The target was a cyclophilin-like domain-containing protein from Uliginosibacterium.

Target sequence: MKIRLLIHGQVIPATLYDNSSARDFYTMLPLTLALEDYAATEKIGYPPRKLDTTAAPEGHAPAVGDITYYAPWGNLALFHKGFRYSSGLVSLGKIESGVELLRLSGKVAVVVERVE

Starting nanobody, numbered sequentially along the chain: QVQLQESGGGLVQAGGSLRLSCTTSGFASKSTIDSWFRQAPGEEREFVGAINLDGDFTDYADSVEGRFTISRDNAKNTFYLQMNSLKTEDTAVYYCARTKGSRDYREVTKESAVWGQGTQVTVSS

A model of the two together, with the target as the first chain:
């Protein structure tokens, strides 16, 4: 499932995997999120509702460009740096290019939309 | 200042049930995860289970899953551990903890969380 992120008028192409949590996220697009920095590894933002994670694996080890959901807090997490295995982290997809735009410090609005 | 206090510990026969309470005060947010840990004599403190502030996410150690249930009542600033089908190996001091914004709720250190004083649970055969 192809999506894009819009930050400061810049287009970030991304792909969602074919899993139930990623499909649930896809159903709520288009979406505007307020992103903020967390732990110097990721931008986080809170969707308007929580995703269905009943079929998700227990956790995930994030890599650069990962699009994830952290079930305990209910936030989307966009990784621009890798981190160790985290229980409750659900892999949704991956950013194809433009990850560096997530490294700009501070809060930023992102629009997430379907492609085509 | 965040403070936590456990209550409800005691002596119970194997196969029995017991409910622990943790009364909380101070700051909580969307990044709050409340948890139970236990420590048997001569052993390291081990994760038992966790609940988020909304109460819609829970997680359990394999050794207690299916027997223990975590819940919360935010109107009373309290979260609970319902322990059913107790075994002698469940004997331990039980601690409640609240994270300080860390995602690591399973491997909480004394510096990454606020801890209660502990309550003794003893399961007799």
């Amino acid at each position: 499932m192809k999506i894009r992120l819009l930050i400061h008028g810049q287009v970030i192409p991304a792909t969602l995997y074919d899993n139930s949590s990623a499909r649930d996220f896809y159903t709520m697009l288009p979406l505007t999120l307020a992103l903020e920095d967390y732990a110097a590894t990721e931008k986080i933002g809170y969707p308007p509702r929580k995703l269905d994670t009943t079929a998700a694996p227990e956790g995930h080890a994030p890599a650069v460009g990962d699009i994830t959901y952290y079930a305990p807090w209910g936030n989307l997490a966009l990784f621009h740096k890798g981190f160790r295995y985290s229980s409750g982290l659900v892999s949704l997809g991956k950013i194809e290019s433009g990850v560096e735009l997530l490294r700009l410090s501070g809060k930023v609005a992102v629009v997430v939309e379907r492609v085509e | 200042q965040v403070q936590l206090q456990e209550s409800g510990g005691g002596l119970v026969q194997a196969g029995g049930s017991l409910r622990l309470s943790c009364t909380t005060s101070g700051f909580a947010s969307k990044s709050t995860i409340d948890s139970w840990f236990r420590q048997a004599p001569g052993e390291e403190r081990e994760f038992v289970g966790a609940i988020n502030l909304d109460g819609d996410f829970t997680d359990y150690a394999d050794s207690v899953e299916g027997r223990f249930t975590i819940s919360r009542d935010n109107a009373k600033n309290t979260f609970y551990l319902q322990m059913n089908s107790l075994k002698t190996e469940d004997t331990a001091v039980y601690y409640c903890a609240r994270t300080k914004g860390s995602r690591d709720y399973r491997e909480v250190t004394k510096e990454s969380a606020v801890w209660g004083q502990g309550t003794q649970v003893t399961v007799s055969s």

All structures and binding outcomes reported here came from computation rather than experiment.

## Mutant 1: N52D+S102R

Once N52D+S102R was introduced, the predicted interaction with the target was severely undermined. In the parent, CDR2 Asn52 hydrogen-bonded to the backbone of target Pro72, while CDR3 Ser102 grazed target Tyr38 and Trp73. The mutant could not be placed reliably. Aspartate lacks the hydrogen-bond donor of asparagine, a possible cause, although the mutations were not separated.

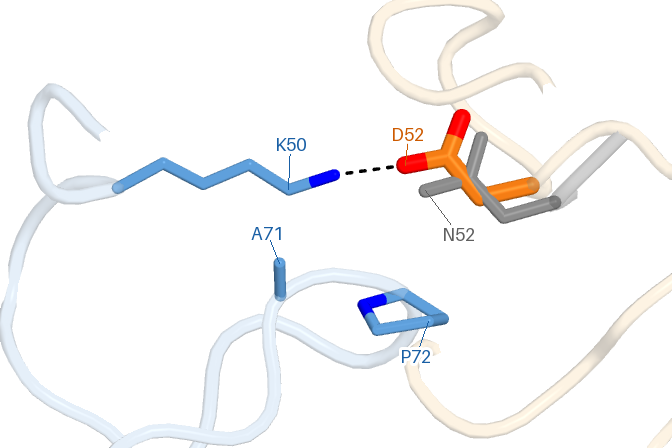
N52D beside target Lys50, Ala71 and Pro72, with the old side chain gray, the new one orange and target residues blue. Throughout, dashed lines are the polar contacts of just the one model drawn; the text counts only contacts that most of the models share.

## Mutant 2: K30W

In the model, K30W appeared to leave the nanobody worse at binding. Lys30 in CDR1 lay against target Tyr46; tryptophan kept that contact and also reached target Trp73. The added packing did not explain the decline.

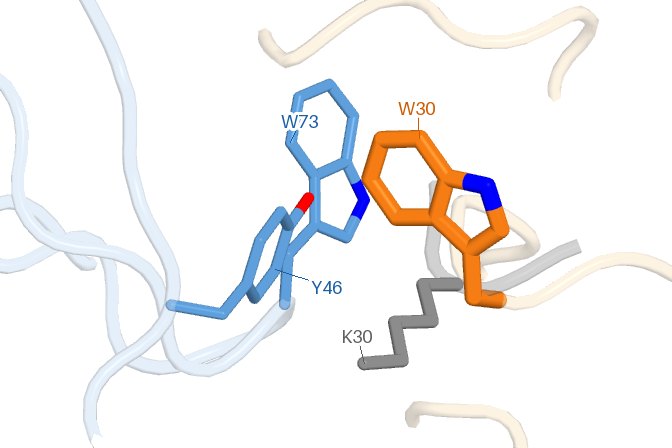
K30W with target Tyr46 and Trp73.

## Mutant 3: G101A+R103S

For G101A+R103S, predicted affinity was essentially flat. Arg103 in CDR3 had packed against target Tyr38, Tyr70, Trp73, Phe79 and Phe83, with a salt bridge to Glu42 and a backbone hydrogen bond to Tyr70. Serine merely brushed target Arg84. However, Ala101 kept the backbone bond to target Tyr38 and added packing against Trp73, while binder Asp104 gained hydrogen bonds and packing with target Ser87. These gains may have offset the loss. The parent was retained.

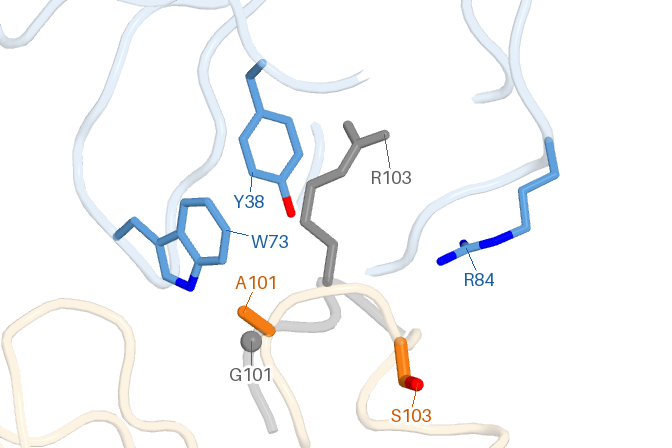
G101A+R103S with target Tyr38, Trp73 and Arg84, the parent superimposed on the new pose.

## Mutant 4: F57D+R103N

F57D+R103N was predicted to disfavor complex formation strongly. It removed both the CDR2 ring resting on target Ala71 and Pro72 and the arginine spanning the target's aromatic cluster, and no dependable binding mode emerged. A carboxylate probably suited the nonpolar patch poorly, but either mutation could have contributed.

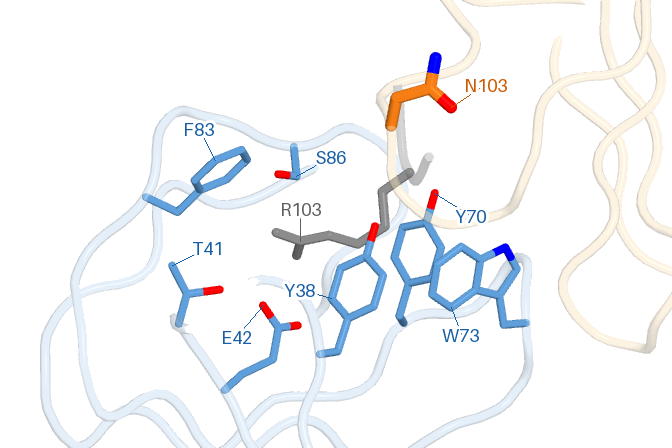
R103N laid onto the parent's pose, with target Tyr38, Glu42, Tyr70, Trp73 and Phe83.

## Mutant 5: F57Y

The computed interface of F57Y was better than that of the parent. Tyrosine preserved the ring's contacts with target Ala71 and Pro72 and extended them to Gly88, suggesting that the slightly longer side chain fitted these loops more fully. This mutant became the parent.

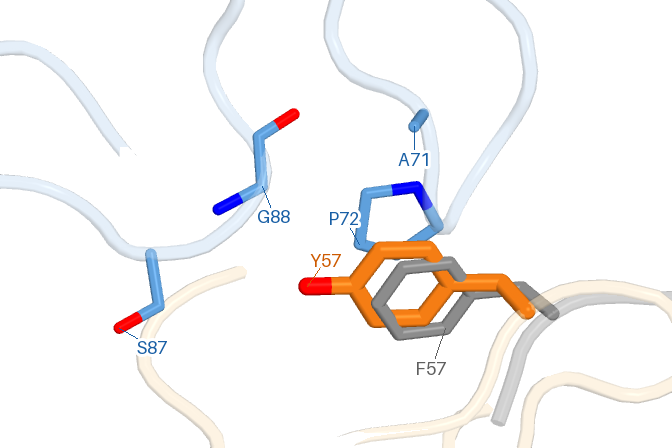
F57Y with target Ala71, Pro72, Ser87 and Gly88.

## Mutant 6: D104I+R106S

D104I+R106S amounted to a large loss in predicted binding. In CDR3, Asp104 had formed a salt bridge with target Arg84, and Arg106 had paired with target Glu58 and hydrogen-bonded to Ser87. Isoleucine instead packed against target Arg84 and Ser86, and serine made no lasting contact. A new bridge from binder Glu107 to target Arg84 apparently could not compensate.

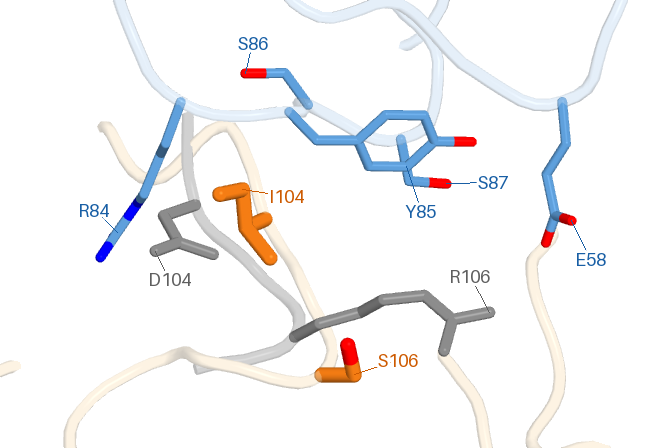
D104I+R106S with target Glu58, Arg84, Tyr85, Ser86 and Ser87.

## Mutant 7: D59Y

With D59Y in place, the modelled interaction was greatly weakened. Asp59 in CDR2 had sat near target Glu58, so a neutral replacement might have relieved repulsion. Yet the mutant had no credible docked position, and the original contacts offered no explanation.

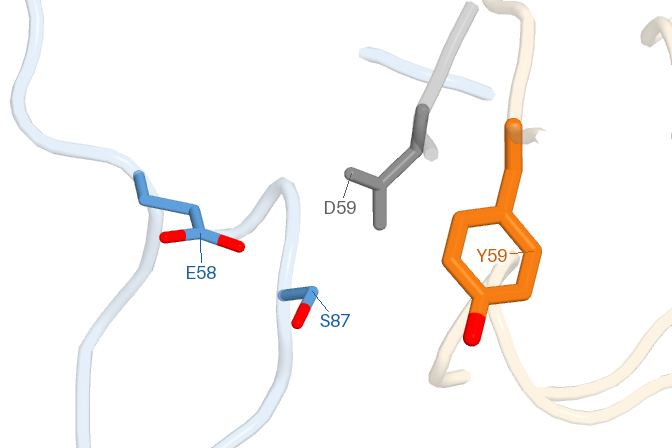
D59Y with target Glu58 and Ser87.

## Mutant 8: S31T+K100T

S31T+K100T appeared to make the nanobody a better binder in the model. Like serine, Thr31 in CDR1 lay against target Trp73 and made a backbone hydrogen bond to it. Neither residue at CDR3 position 100 engaged the target consistently. These unchanged contacts revealed neither the cause nor the responsible mutation, and both were carried forward.

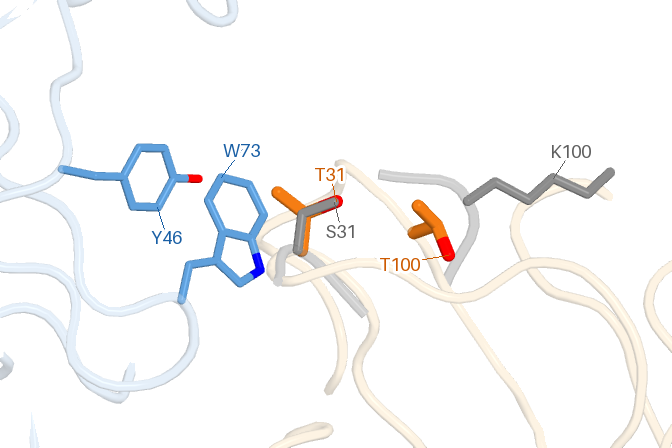
S31T+K100T with target Tyr46 and Trp73.

## Mutant 9: K30R

Predicted affinity stayed about level with K30R. Arginine rested on target Tyr46 as lysine had, consistent with an exchange between two long, positively charged side chains. The parent was kept.

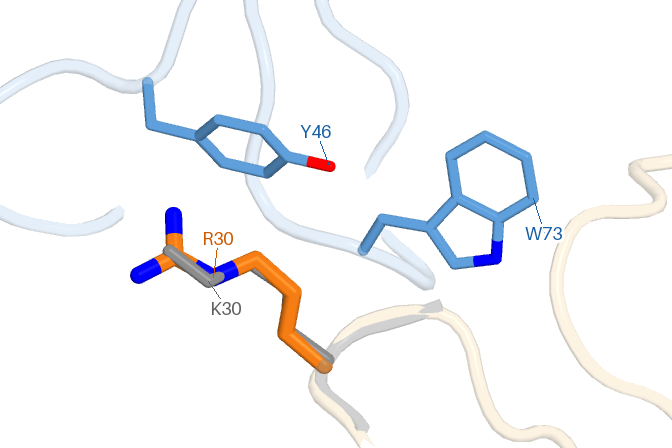
K30R with target Tyr46 and Trp73.

## Mutant 10: Y57T

Y57T was expected to hinder complex formation severely. Tyrosine had covered target Ala71, Pro72 and Gly88, whereas the threonine mutant could not be positioned with confidence. A short, branched side chain probably could not replace the ring, in keeping with the earlier mutant carrying aspartate here.

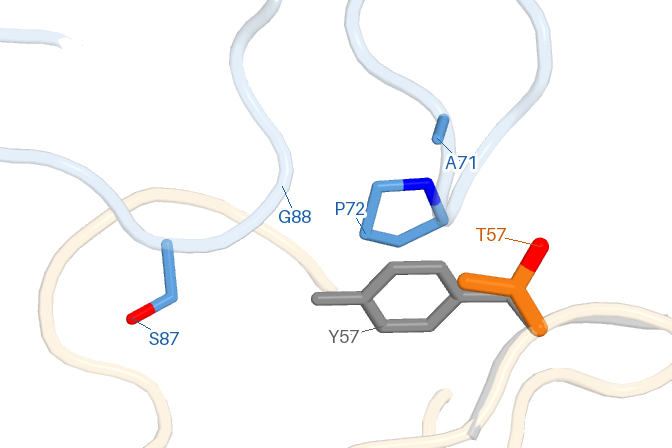
Y57T laid onto the parent's pose, with target Ala71, Pro72, Ser87 and Gly88.

## Mutant 11: G101V+R103W

The interface computed for G101V+R103W was worse than the parent's. Val101 kept its backbone bond to target Tyr38, Trp103 retained the aromatic contacts and reached target Leu89, and binder Tyr57 gained a hydrogen bond to the backbone of target Gly88. However, the salt bridge to target Glu42 and the backbone bond to Tyr70 disappeared. Since G101A+R103S had tolerated those losses, added bulk at either position may have mattered.

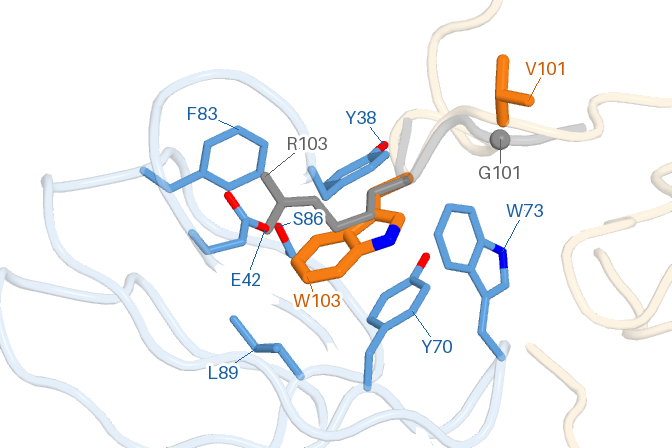
G101V+R103W with target Tyr38, Glu42, Tyr70, Trp73, Phe83 and Leu89.

## Mutant 12: K30R+Y105W

K30R+Y105W was a setback for predicted binding. Position 30 stayed against target Tyr46. In CDR3, Tyr105 had only skimmed target Tyr70, Pro72 and Ser87, whereas tryptophan settled against the first two. Meanwhile, binder Ile33 lost target Pro72, and binder Arg103 lost its backbone bond to target Tyr70 and its packing with Phe79. As K30R alone was neutral, the larger ring probably disturbed its neighbours.

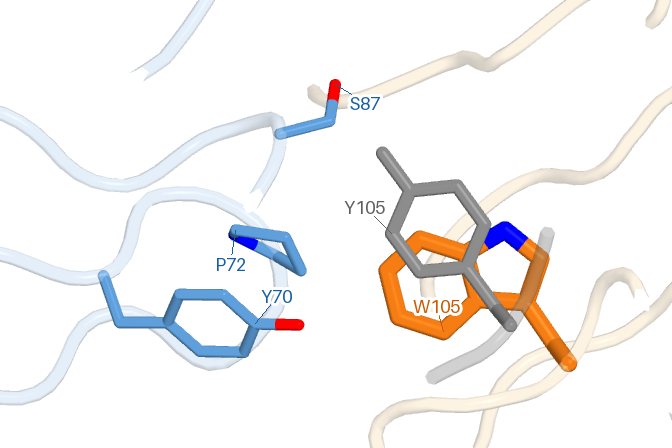
Y105W with target Tyr70, Pro72 and Ser87.

## Mutant 13: Y105M

Once Y105M was made, the predicted interaction weakened. Methionine packed against target Pro72, but binder Ile33 again lost that residue, and binder Arg106 lost its hydrogen bond to target Ser87. Both replacements at position 105 thus seemed to compete with Ile33 for the same proline.

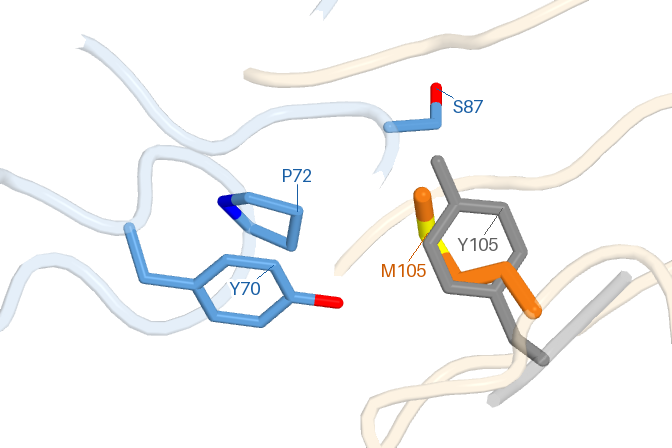
Y105M with target Tyr70, Pro72 and Ser87.

## Mutant 14: K30R+T31R

In the model, K30R+T31R left the nanobody better at binding. Arg30 lay on target Tyr46, and Arg31 preserved the packing and backbone bond with target Trp73. The neutrality of K30R alone pointed to T31R, by itself or in combination. Arginine can stack favorably on aromatic rings, although no new contact confirmed this explanation. Both mutations entered the parent.

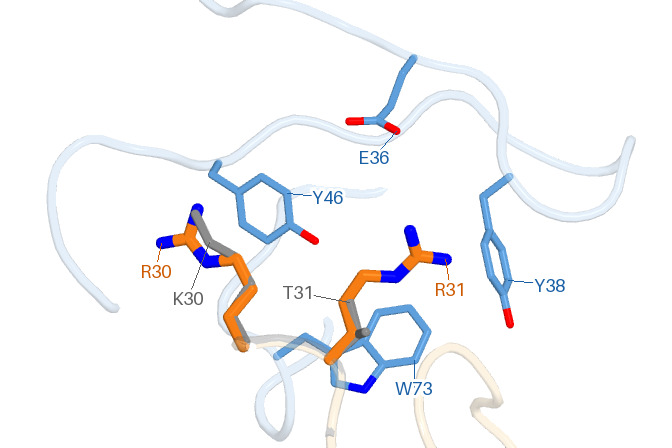
K30R+T31R with target Glu36, Tyr38, Tyr46 and Trp73.

## Mutant 15: R30I+D104T

R30I+D104T left predicted affinity roughly unchanged. Isoleucine maintained contact with target Tyr46, while Thr104 exchanged the salt bridge to target Arg84 for packing against Phe83 and Arg84. Neither charge seemed indispensable in this combination, which was not carried forward.

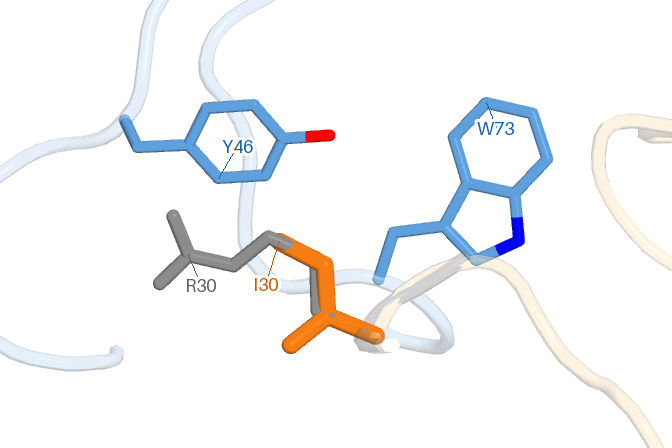
R30I with target Tyr46 and Trp73.

## Mutant 16: T100V+S102R

T100V+S102R was predicted to leave complex formation largely unaffected, and the parent was retained. Position 100 still had no stable target contact. Arg102 lightly touched target Tyr70 as well as Tyr38 and Trp73, while binder Arg103 lost a backbone bond to target Tyr38. This tolerance of S102R cast suspicion on N52D in the first mutant, although the backgrounds differed.

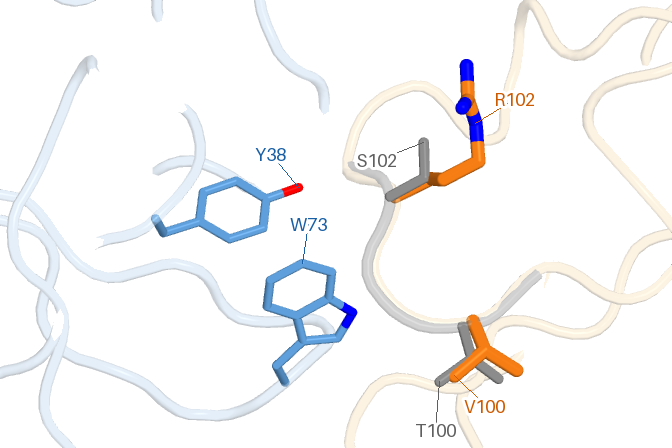
T100V+S102R with target Tyr38 and Trp73.

## The final design and the target's preferences

The best design carried K30R+S31R+F57Y+K100T. It was predicted to bind far better than the starting nanobody, with a confidently modelled interface.

Final sequence: QVQLQESGGGLVQAGGSLRLSCTTSGFASRRTIDSWFRQAPGEEREFVGAINLDGDYTDYADSVEGRFTISRDNAKNTFYLQMNSLKTEDTAVYYCARTTGSRDYREVTKESAVWGQGTQVTVSS

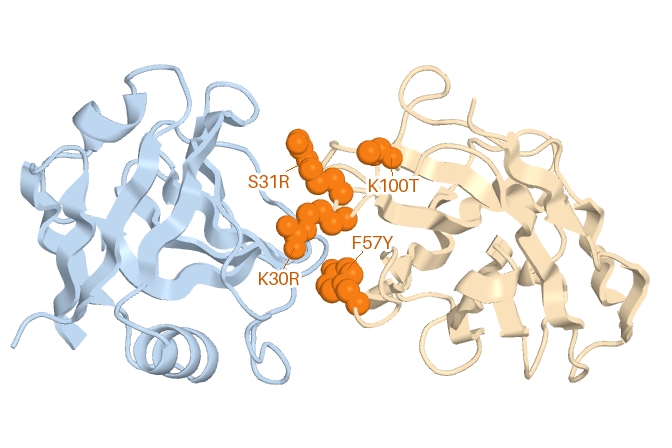
The final complex, with the target pale blue, the binder pale orange and side chains differing from the start as orange spheres.

The predictions favored an aromatic ring at binder position 57, preferably tyrosine, against target Ala71, Pro72 and Gly88. In CDR1, they favored arginines at positions 30 and 31, against target Tyr46 and Trp73, although position 30 also accepted lysine or, alongside D104T, isoleucine. Binder Ile33 and Asn52 held target Pro72, and the untested binder Asp54 and Asp56 paired with target Lys50.

In CDR3, the predictions were consistent with a small residue at position 101, whose backbone bonded to target Tyr38. Arg103 engaged the target's aromatic cluster and Glu42, although serine was tolerated alongside Ala101. Position 104 accommodated aspartate or threonine beside target Arg84.

The models disfavored tryptophan at binder position 30, short side chains at 57, tyrosine at 59, and tryptophan or methionine at 105, along with the pairs N52D+S102R, G101V+R103W and D104I+R106S. Overall, they favored preserving the existing packing around target Pro72 and Trp73 over adding hydrophobic bulk there.